A leucine set in a glycine-rich loop marked the binding site on the target, a histidine kinase-, DNA gyrase B-, and HSP90-like ATPase from Amphritea atlantica. Beside this loop ran a helix with a hydrophobic face of isoleucines and methionines. The binder was a 65-residue, three-helix minibinder.

Target sequence: MLRSEEQSDKERYQLIVDNEMLRISQIIDNATALMRGKPVDPWQYLSPATHLQSLYQQYQLRLTSTGCQLCVQTTLNDKYWYPKLAVELVLLNLLDNARKYAPGHLVTMAAGLEDNELFFSVNNCRQQAVDSPYAIAPAGLGLGLQTCQRLAAQFDGRLDMKMTDSGRHYKLYLPILKRDPPC

Starting binder sequence: MTKEEILEAWRNRGQGDPAELNEALEHFIEVLLRYPNRAEIDDPEDKVIADAFLEIGAELEAEAQ

This is the structural model for those sequences.
């Protein structure tokens, strides 16, 4: 019994560390790709639904180990041109904010169309304070909200935040480009 | 921070307080936003930050292959 509890804690802590390393590495990979003088075209043609499901599979355990539930809610399966690397930078930081400031919350990633704009959202629903392994997790790397807003502006988008009684709702809006699909 | 200090902070990530690495990462993103491309970085401190993170990114890319 005691051995089982200690082993479970060690395994959970190692999982938190491994997931943190994955997120940090992806942030740096995306930022350096954007910086290089000959980037891969930042505008990529892909499905927001498929993209969010991939992010879910990569990061669900991180949020679950900190007492948050992560889900994806989107019916937007069509493909759109959007800056994949920049969107990931913003979303990964919004997910980290949910982990740090809303342990035990439901976190929902979504994508959709609104007023002829493409959006990606991260919503969390604040609950009463709960014990969380958050304090034993390594301190995370992250970008401030203002930096994420400036990243969005670089691609003619914007990042909005709305606070409600139950949580915070972040929406990244991007223009819908009328560009032919790749060959 | 010097390039070597940033690389040292990166190699020691996951240990201790990441405050220095967070400050360096924020600075790198500010450089990304300030300049339209790498060739136009003309501030020495901005060059140091950019060079350090581009080296980290190259190491990460090599590890992924």
């Amino acid at each position: 019994m005691l051995r089982s509890e200690e082993q479970s804690d060690k395994e959970r802590y190692q999982l938190i560390v491994d997931n943190e390393m994955l997120r940090i590495s992806q942030i740096i990979d995306n930022a350096t790709a954007l910086m290089r003088g000959k980037p891969v075209d930042p505008w990529q043609y892909l499905s927001p639904a498929t993209h969010l499901q991939s992010l879910y599979q990569q990061y669900q355990l991180r949020l679950t180990s900190t007492g948050c539930q992560l889900c994806v809610q989107t019916t937007l399966n069509d493909k759109y041109w959007y800056p994949k690397l920049a969107v990931e930078l913003v979303l990964l930081n919004l997910l980290d904010n949910a982990r740090k400031y809303a342990p035990g919350h439901l976190v929902t990633m979504a994508a959709g169309l609104e007023d002829n704009e493409l959006f990606f959202s991260v919503n969390n629903c604040r609950q009463q304070a709960v014990d969380s392994p958050y304090a034993i997790a390594p301190a995370g790397l992250g970008l401030g909200l203002q930096t994420c807003q400036r990243l969005a502006a670089q691609f003619d988008g914007r990042l909005d935040m709305k606070m409600t009684d139950s949580g915070r709702h972040y929406k990244l809006y991007l223009p819908i480009l009328k560009r032919d699909p790749p060959c | 921070m010097t390039k070597e200090e940033i690389l040292e902070a990166w190699r020691n990530r996951g240990q201790g307080d990441p405050a220095e690495l967070n400050e360096a990462l924020e600075h790198f993103i500010e450089v990304l936003l300030r300049y339209p491309n790498r060739a136009e970085i003309d501030d020495p401190e901005d060059k140091v930050i950019a060079d350090a993170f581009l080296e980290i990114g190259a190491e990460l890319e090599a590890e992924a292959q």

All structures, and all judgments of stronger, weaker or unchanged binding, were computed rather than measured. Each mutant was made from the best binder so far, called the template, and compared with it.

## Mutant 1: position 28

Tyrosine in place of Phe28 was predicted to impair binding. The phenylalanine, in helix 2, lay against target Ala31, Thr32 and Met35. Tyrosine formed a hydrogen bond to target Thr32 but lost Met35, and some contacts with the glycine-rich loop also disappeared. The added hydroxyl apparently did not repay the lost nonpolar packing, and Phe28 was kept.

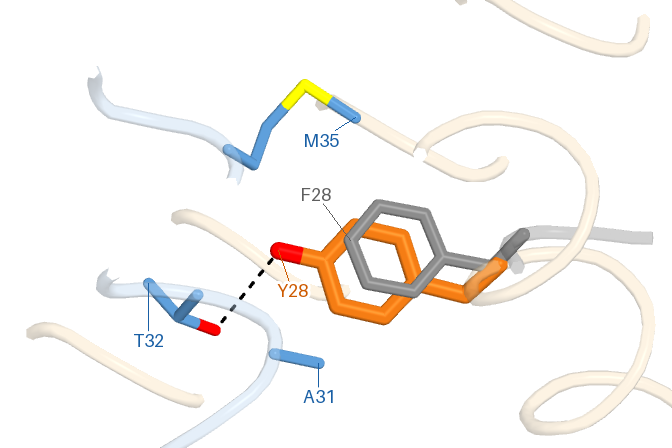
Tyrosine (orange) in place of Phe28 (gray), with target Ala31, Thr32 and Met35 in blue. Only one of the repeated predictions is pictured each time, with dashes for its possible hydrogen bonds; the text goes by what most predictions agree on, which may be fewer bonds.

## Mutant 2: position 22

Tyrosine in place of Asn22, in helix 2, gave a predicted gain. Asparagine had touched target Leu141 and hydrogen-bonded to the backbone of the flanking Gly140 and Gly142. Tyrosine instead bonded to target Glu20 and lay between the target's helix (Glu20, Met21, Ile24) and loop (Ala139, Gly140, Leu141). Bridging these surfaces with a large ring probably explained the gain. This mutant became the template.

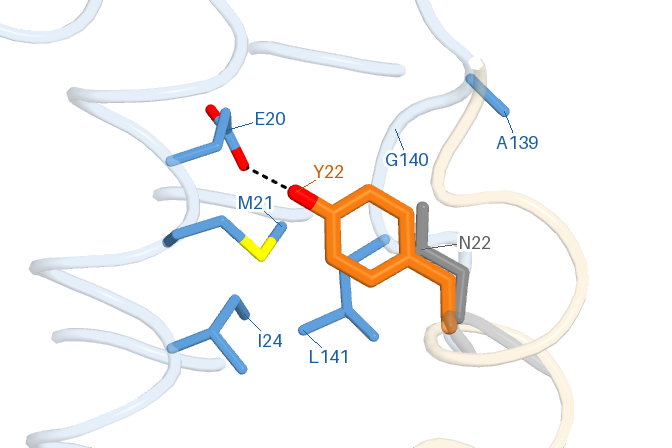
Tyrosine in place of Asn22, with the old binder laid onto the new pose, beside target Glu20, Met21, Ile24, Ala139, Gly140 and Leu141.

## Mutant 3: positions 19 and 56

Glutamate in place of Ala19, together with leucine in place of Ile56, produced a large predicted loss. Ala19, in helix 2, had only grazed target Ala139, while Ile56, in helix 3, rested on target Ile28. The mutant could not be placed reliably on the target, so its contacts offered no explanation and neither replacement could be singled out. Both were dropped.

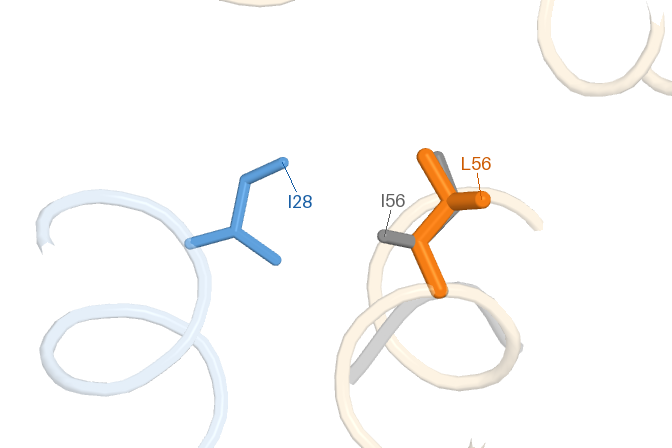
Leucine in place of Ile56, with target Ile28.

## Mutant 4: positions 18 and 56

Alanine in place of Pro18 and threonine in place of Ile56 were together predicted to diminish binding severely. Pro18, early in helix 2, had met target Met21 and Pro138, and Ile56 had met target Ile28. Again no dependable model of the complex emerged. Both replacements reduced nonpolar surface, which may have mattered, but their effects could not be separated. The template was unchanged.

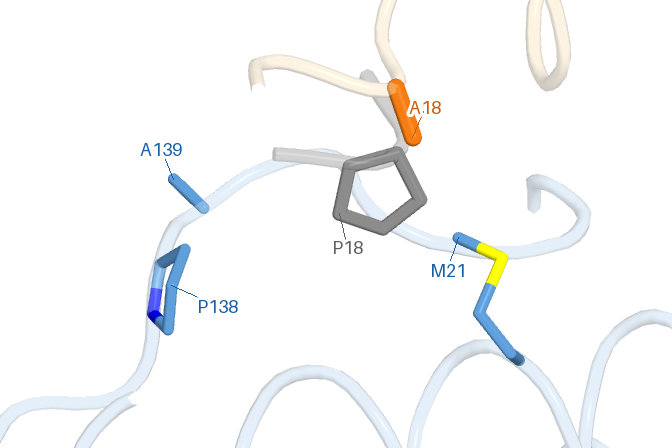
Alanine in place of Pro18, with target Met21, Pro138 and Ala139.

## Mutant 5: position 13

Proline in place of Arg13, in the loop after helix 1, brought a large predicted loss and was not adopted. Either side chain touched target Met21. Elsewhere, the backbone of binder Gly14 lost its hydrogen bond to target Gln14, and binder Pro18 and Tyr22 left target Pro138 and Met21, respectively. New contacts also formed, including binder Trp10 with target Met21, so the size of the loss was not readily explained.

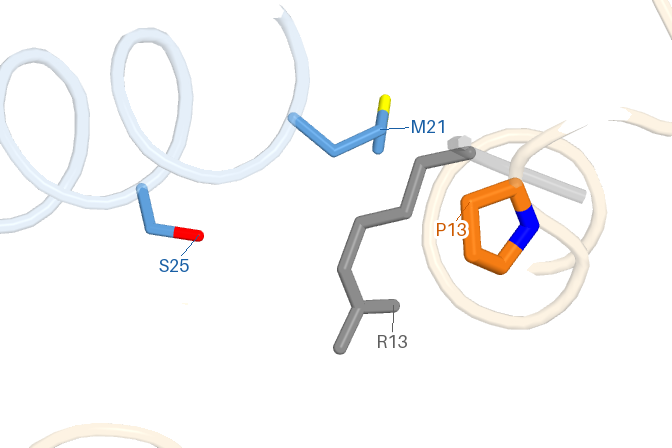
Proline in place of Arg13, with target Met21 and Ser25.

## Mutant 6: positions 13 and 33

Proline in place of Arg13, now paired with valine in place of Leu33, was predicted to improve binding. Pro13 again touched target Met21. Valine, in helix 2, kept leucine's contacts with target Arg150 and Leu151 and added a hydrogen bond from its backbone to target Gln154. Only the valine distinguished this mutant from the previous one, so it accounted for the reversal, perhaps because a shorter side chain let the helix seat better. Both replacements entered the template.

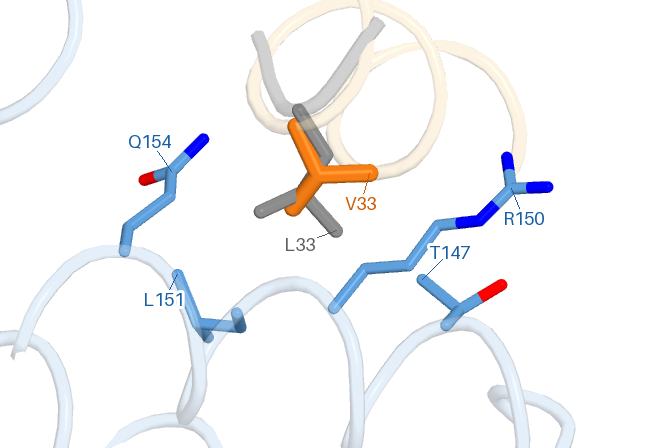
Valine in place of Leu33, with target Thr147, Arg150, Leu151 and Gln154.

## Mutant 7: position 14

Tyrosine in place of Gly14 was predicted to boost binding. This loop glycine had scarcely reached target Val17. Tyrosine spread across target Gln14, Val17 and Asp18 and hydrogen-bonded to the aspartate. Nearby, binder Pro13 gained contact with target Val17, and the backbone of binder Gly16 bonded to target Tyr13. The ring appeared to extend the interface along the target helix, and it was carried forward.

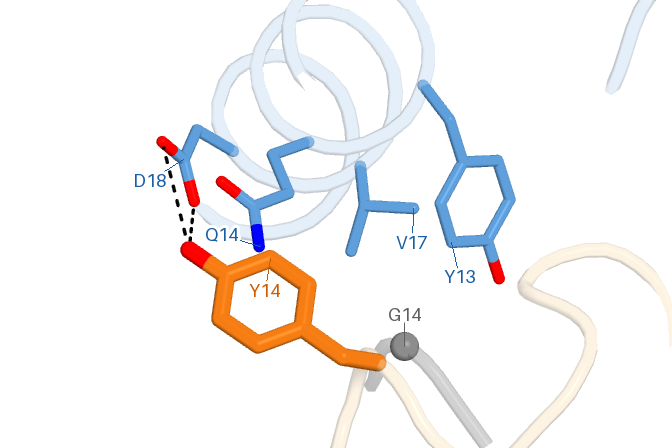
Tyrosine in place of Gly14, with target Tyr13, Gln14, Val17 and Asp18.

## Mutant 8: position 22

Restoring asparagine in place of Tyr22 caused a large predicted loss. Asparagine hydrogen-bonded to target Arg23 and touched Gly140, but gave up target Glu20, Ile24, Ala139 and Leu141. The small amide seemed unable to fill the space between helix and loop, and the template retained Tyr22.

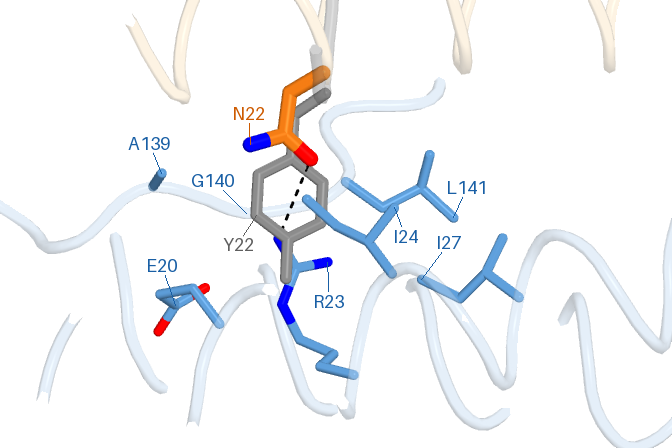
Asparagine in place of Tyr22, with target Glu20, Arg23, Ile24, Ile27, Ala139, Gly140 and Leu141.

## Mutant 9: position 13

With alanine in place of Pro13, binding was predicted to diminish. Alanine still reached target Met21 but not Val17, and the neighboring binder Tyr14 shifted from target Gln14 and Val17 toward Met21. In this template, the rigid proline may have held the loop in a shape that positioned the tyrosine. Pro13 stayed.

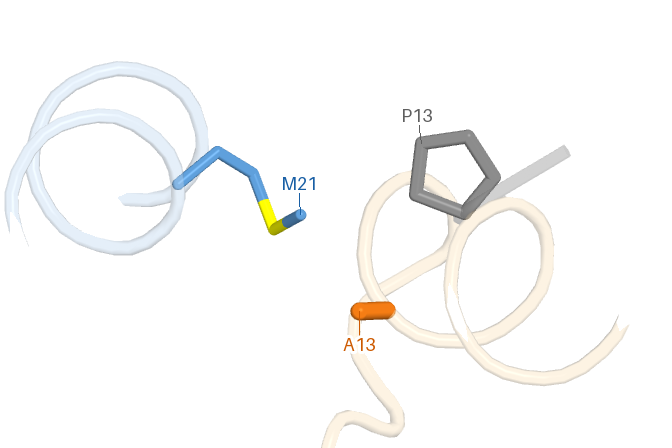
Alanine in place of Pro13, with the old binder laid onto the new pose, beside target Met21.

## Mutant 10: position 21

Threonine in place of Leu21, in helix 2, led to a predicted loss. Leucine had spanned target Met21 and Ile24, whereas threonine reached only the isoleucine. The bond from binder Gly16 to target Tyr13 also disappeared. A shorter, more polar side chain probably covered this hydrophobic patch less well, and leucine was retained.

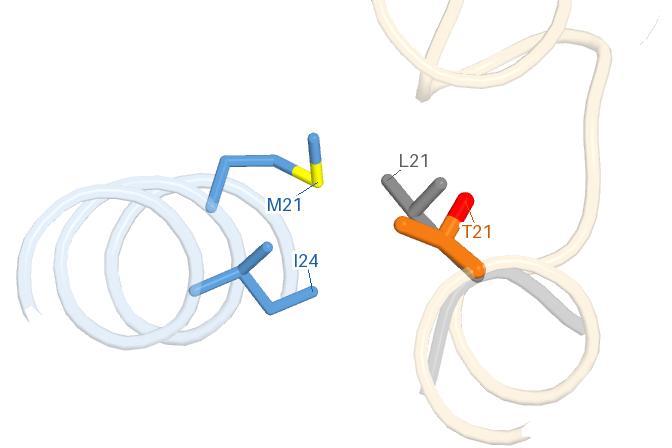
Threonine in place of Leu21, with target Met21 and Ile24.

## Mutant 11: positions 14 and 33

Serine in place of both Tyr14 and Val33 left predicted binding about the same. Binder Ser14 merely brushed target Gln14, forfeiting the tyrosine's packing and hydrogen bond. Binder Ser33 touched target Thr147 and Leu151 and bonded through its backbone to target Gln154. Target Arg150 gained a salt bridge with binder Glu30 but also came near the like-charged binder Arg34. Gains around position 33 may have offset losses at position 14, although neither serine was tested alone. The template stood.

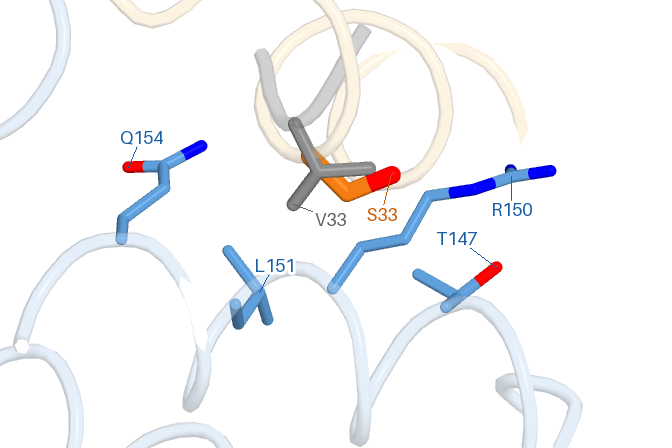
Serine in place of Val33, with target Thr147, Arg150, Leu151 and Gln154.

## Mutant 12: position 33

Returning leucine in place of Val33 was predicted to impair binding. Leucine touched target Gln154 as well as Arg150 and Leu151. Farther along the helix, however, binder Tyr22 exchanged target Ala139 and Gly140 for Ile27 and Gly142, and binder Glu26 lost its hydrogen bond to the backbone of target Gly142. The extra bulk may have shifted helix 2 against the target loop. Valine was kept.

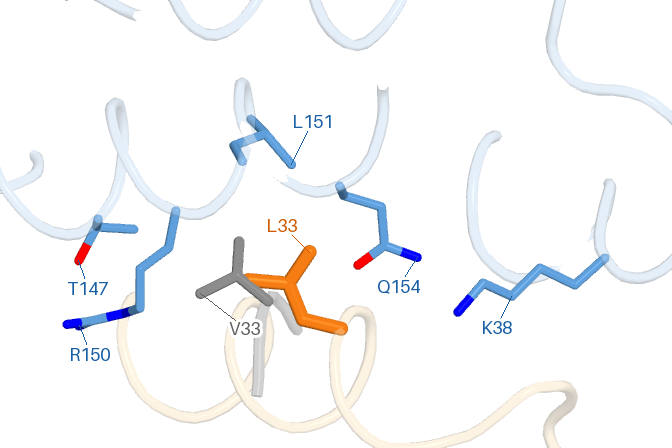
Leucine in place of Val33, with target Lys38, Thr147, Arg150, Leu151 and Gln154.

## Mutant 13: position 22

Phenylalanine in place of Tyr22 was predicted to diminish binding sharply. Although only the hydroxyl was removed, the ring lost both the hydrogen bond to target Glu20 and its hold on the glycine-rich loop, keeping just target Ile24. Binder Glu26 also parted from target Gly142. This suggested that the hydroxyl anchored the ring where it could meet the loop, and tyrosine remained in the template.

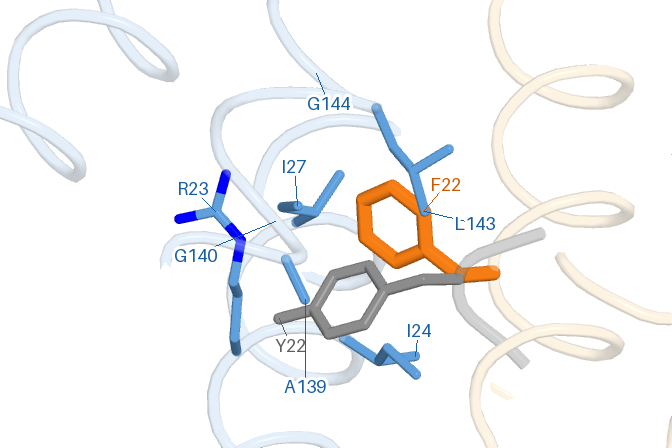
Phenylalanine in place of Tyr22, with target Arg23, Ile24, Ile27, Ala139, Gly140, Leu143 and Gly144.

## Mutant 14: position 34

Tyrosine in place of Arg34 made no appreciable difference to predicted binding. The arginine, in helix 2, had no consistent partner on the target, and tyrosine only skimmed target Arg150. The position probably lay too far toward the rim to matter much, and the replacement was not adopted.

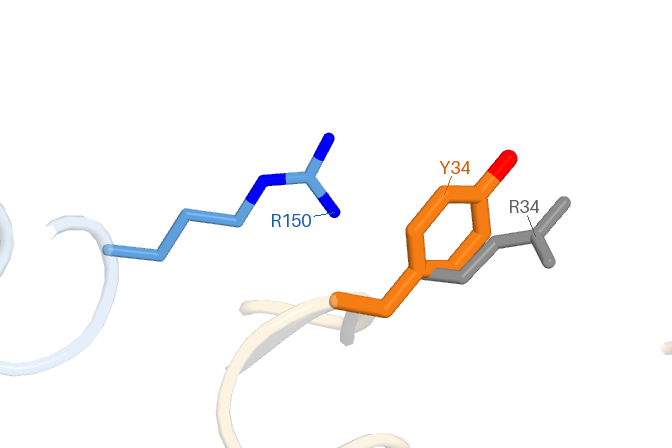
Tyrosine in place of Arg34, with target Arg150.

## Mutant 15: position 22

Serine in place of Tyr22 resulted in a large predicted loss. Like asparagine, serine hydrogen-bonded to target Arg23, but it reproduced neither the bond to target Glu20 nor the packing against target Ile24 and the loop. A small polar group again appeared to be a poor substitute for tyrosine, and the template was unchanged.

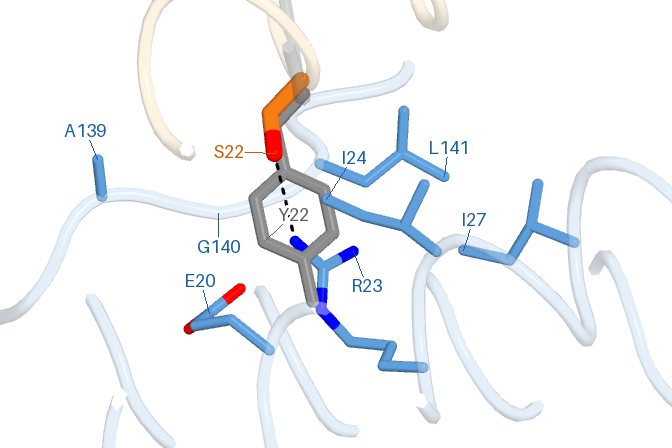
Serine in place of Tyr22, with target Glu20, Arg23, Ile24, Ile27, Ala139, Gly140 and Leu141.

## The resulting design

Mutant 7 was the best design overall, carrying proline in place of Arg13, tyrosine in place of both Gly14 and Asn22, and valine in place of Leu33. It showed a large predicted gain over the starting binder, and its interface was modelled with confidence.

Final binder sequence: MTKEEILEAWRNPYQGDPAELYEALEHFIEVLVRYPNRAEIDDPEDKVIADAFLEIGAELEAEAQ

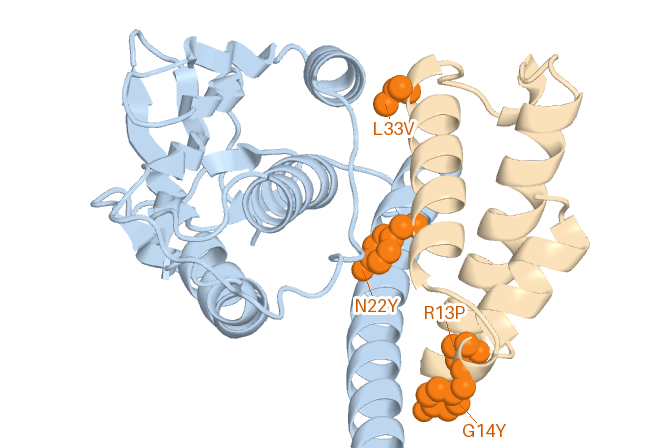
The final complex, with the target in pale blue, the binder in pale orange and the side chains that differ from the start as orange spheres.

## What the predictions favored

The predictions favored a broad nonpolar face against the target helix from Met21 to Met35. Binder Trp10, Leu21, Leu25, Phe28, Leu32, Phe53, Leu54, Ile56 and Leu60 supplied it. Binder Glu26 and Ile29 engaged the glycine-rich loop, and binder Glu61 formed salt bridges with target Arg36 and Lys38, although these three positions were never varied.

The clearest preference was for tyrosine at binder position 22, with its ring between the target's helix and loop and a hydrogen bond to target Glu20. Tyrosine also outperformed glycine at position 14, though serines at both 14 and 33 did about as well. Position 33 favored a side chain smaller than leucine when Pro13 was present, and proline surpassed alanine at 13 alongside Tyr14 and Val33.

The predictions argued against phenylalanine or small polar residues at binder position 22, threonine at 21, tyrosine at 28, and Pro13 combined with Leu33. Both double replacements involving Ile56 were also strongly disfavored, although that position's own share remained unknown.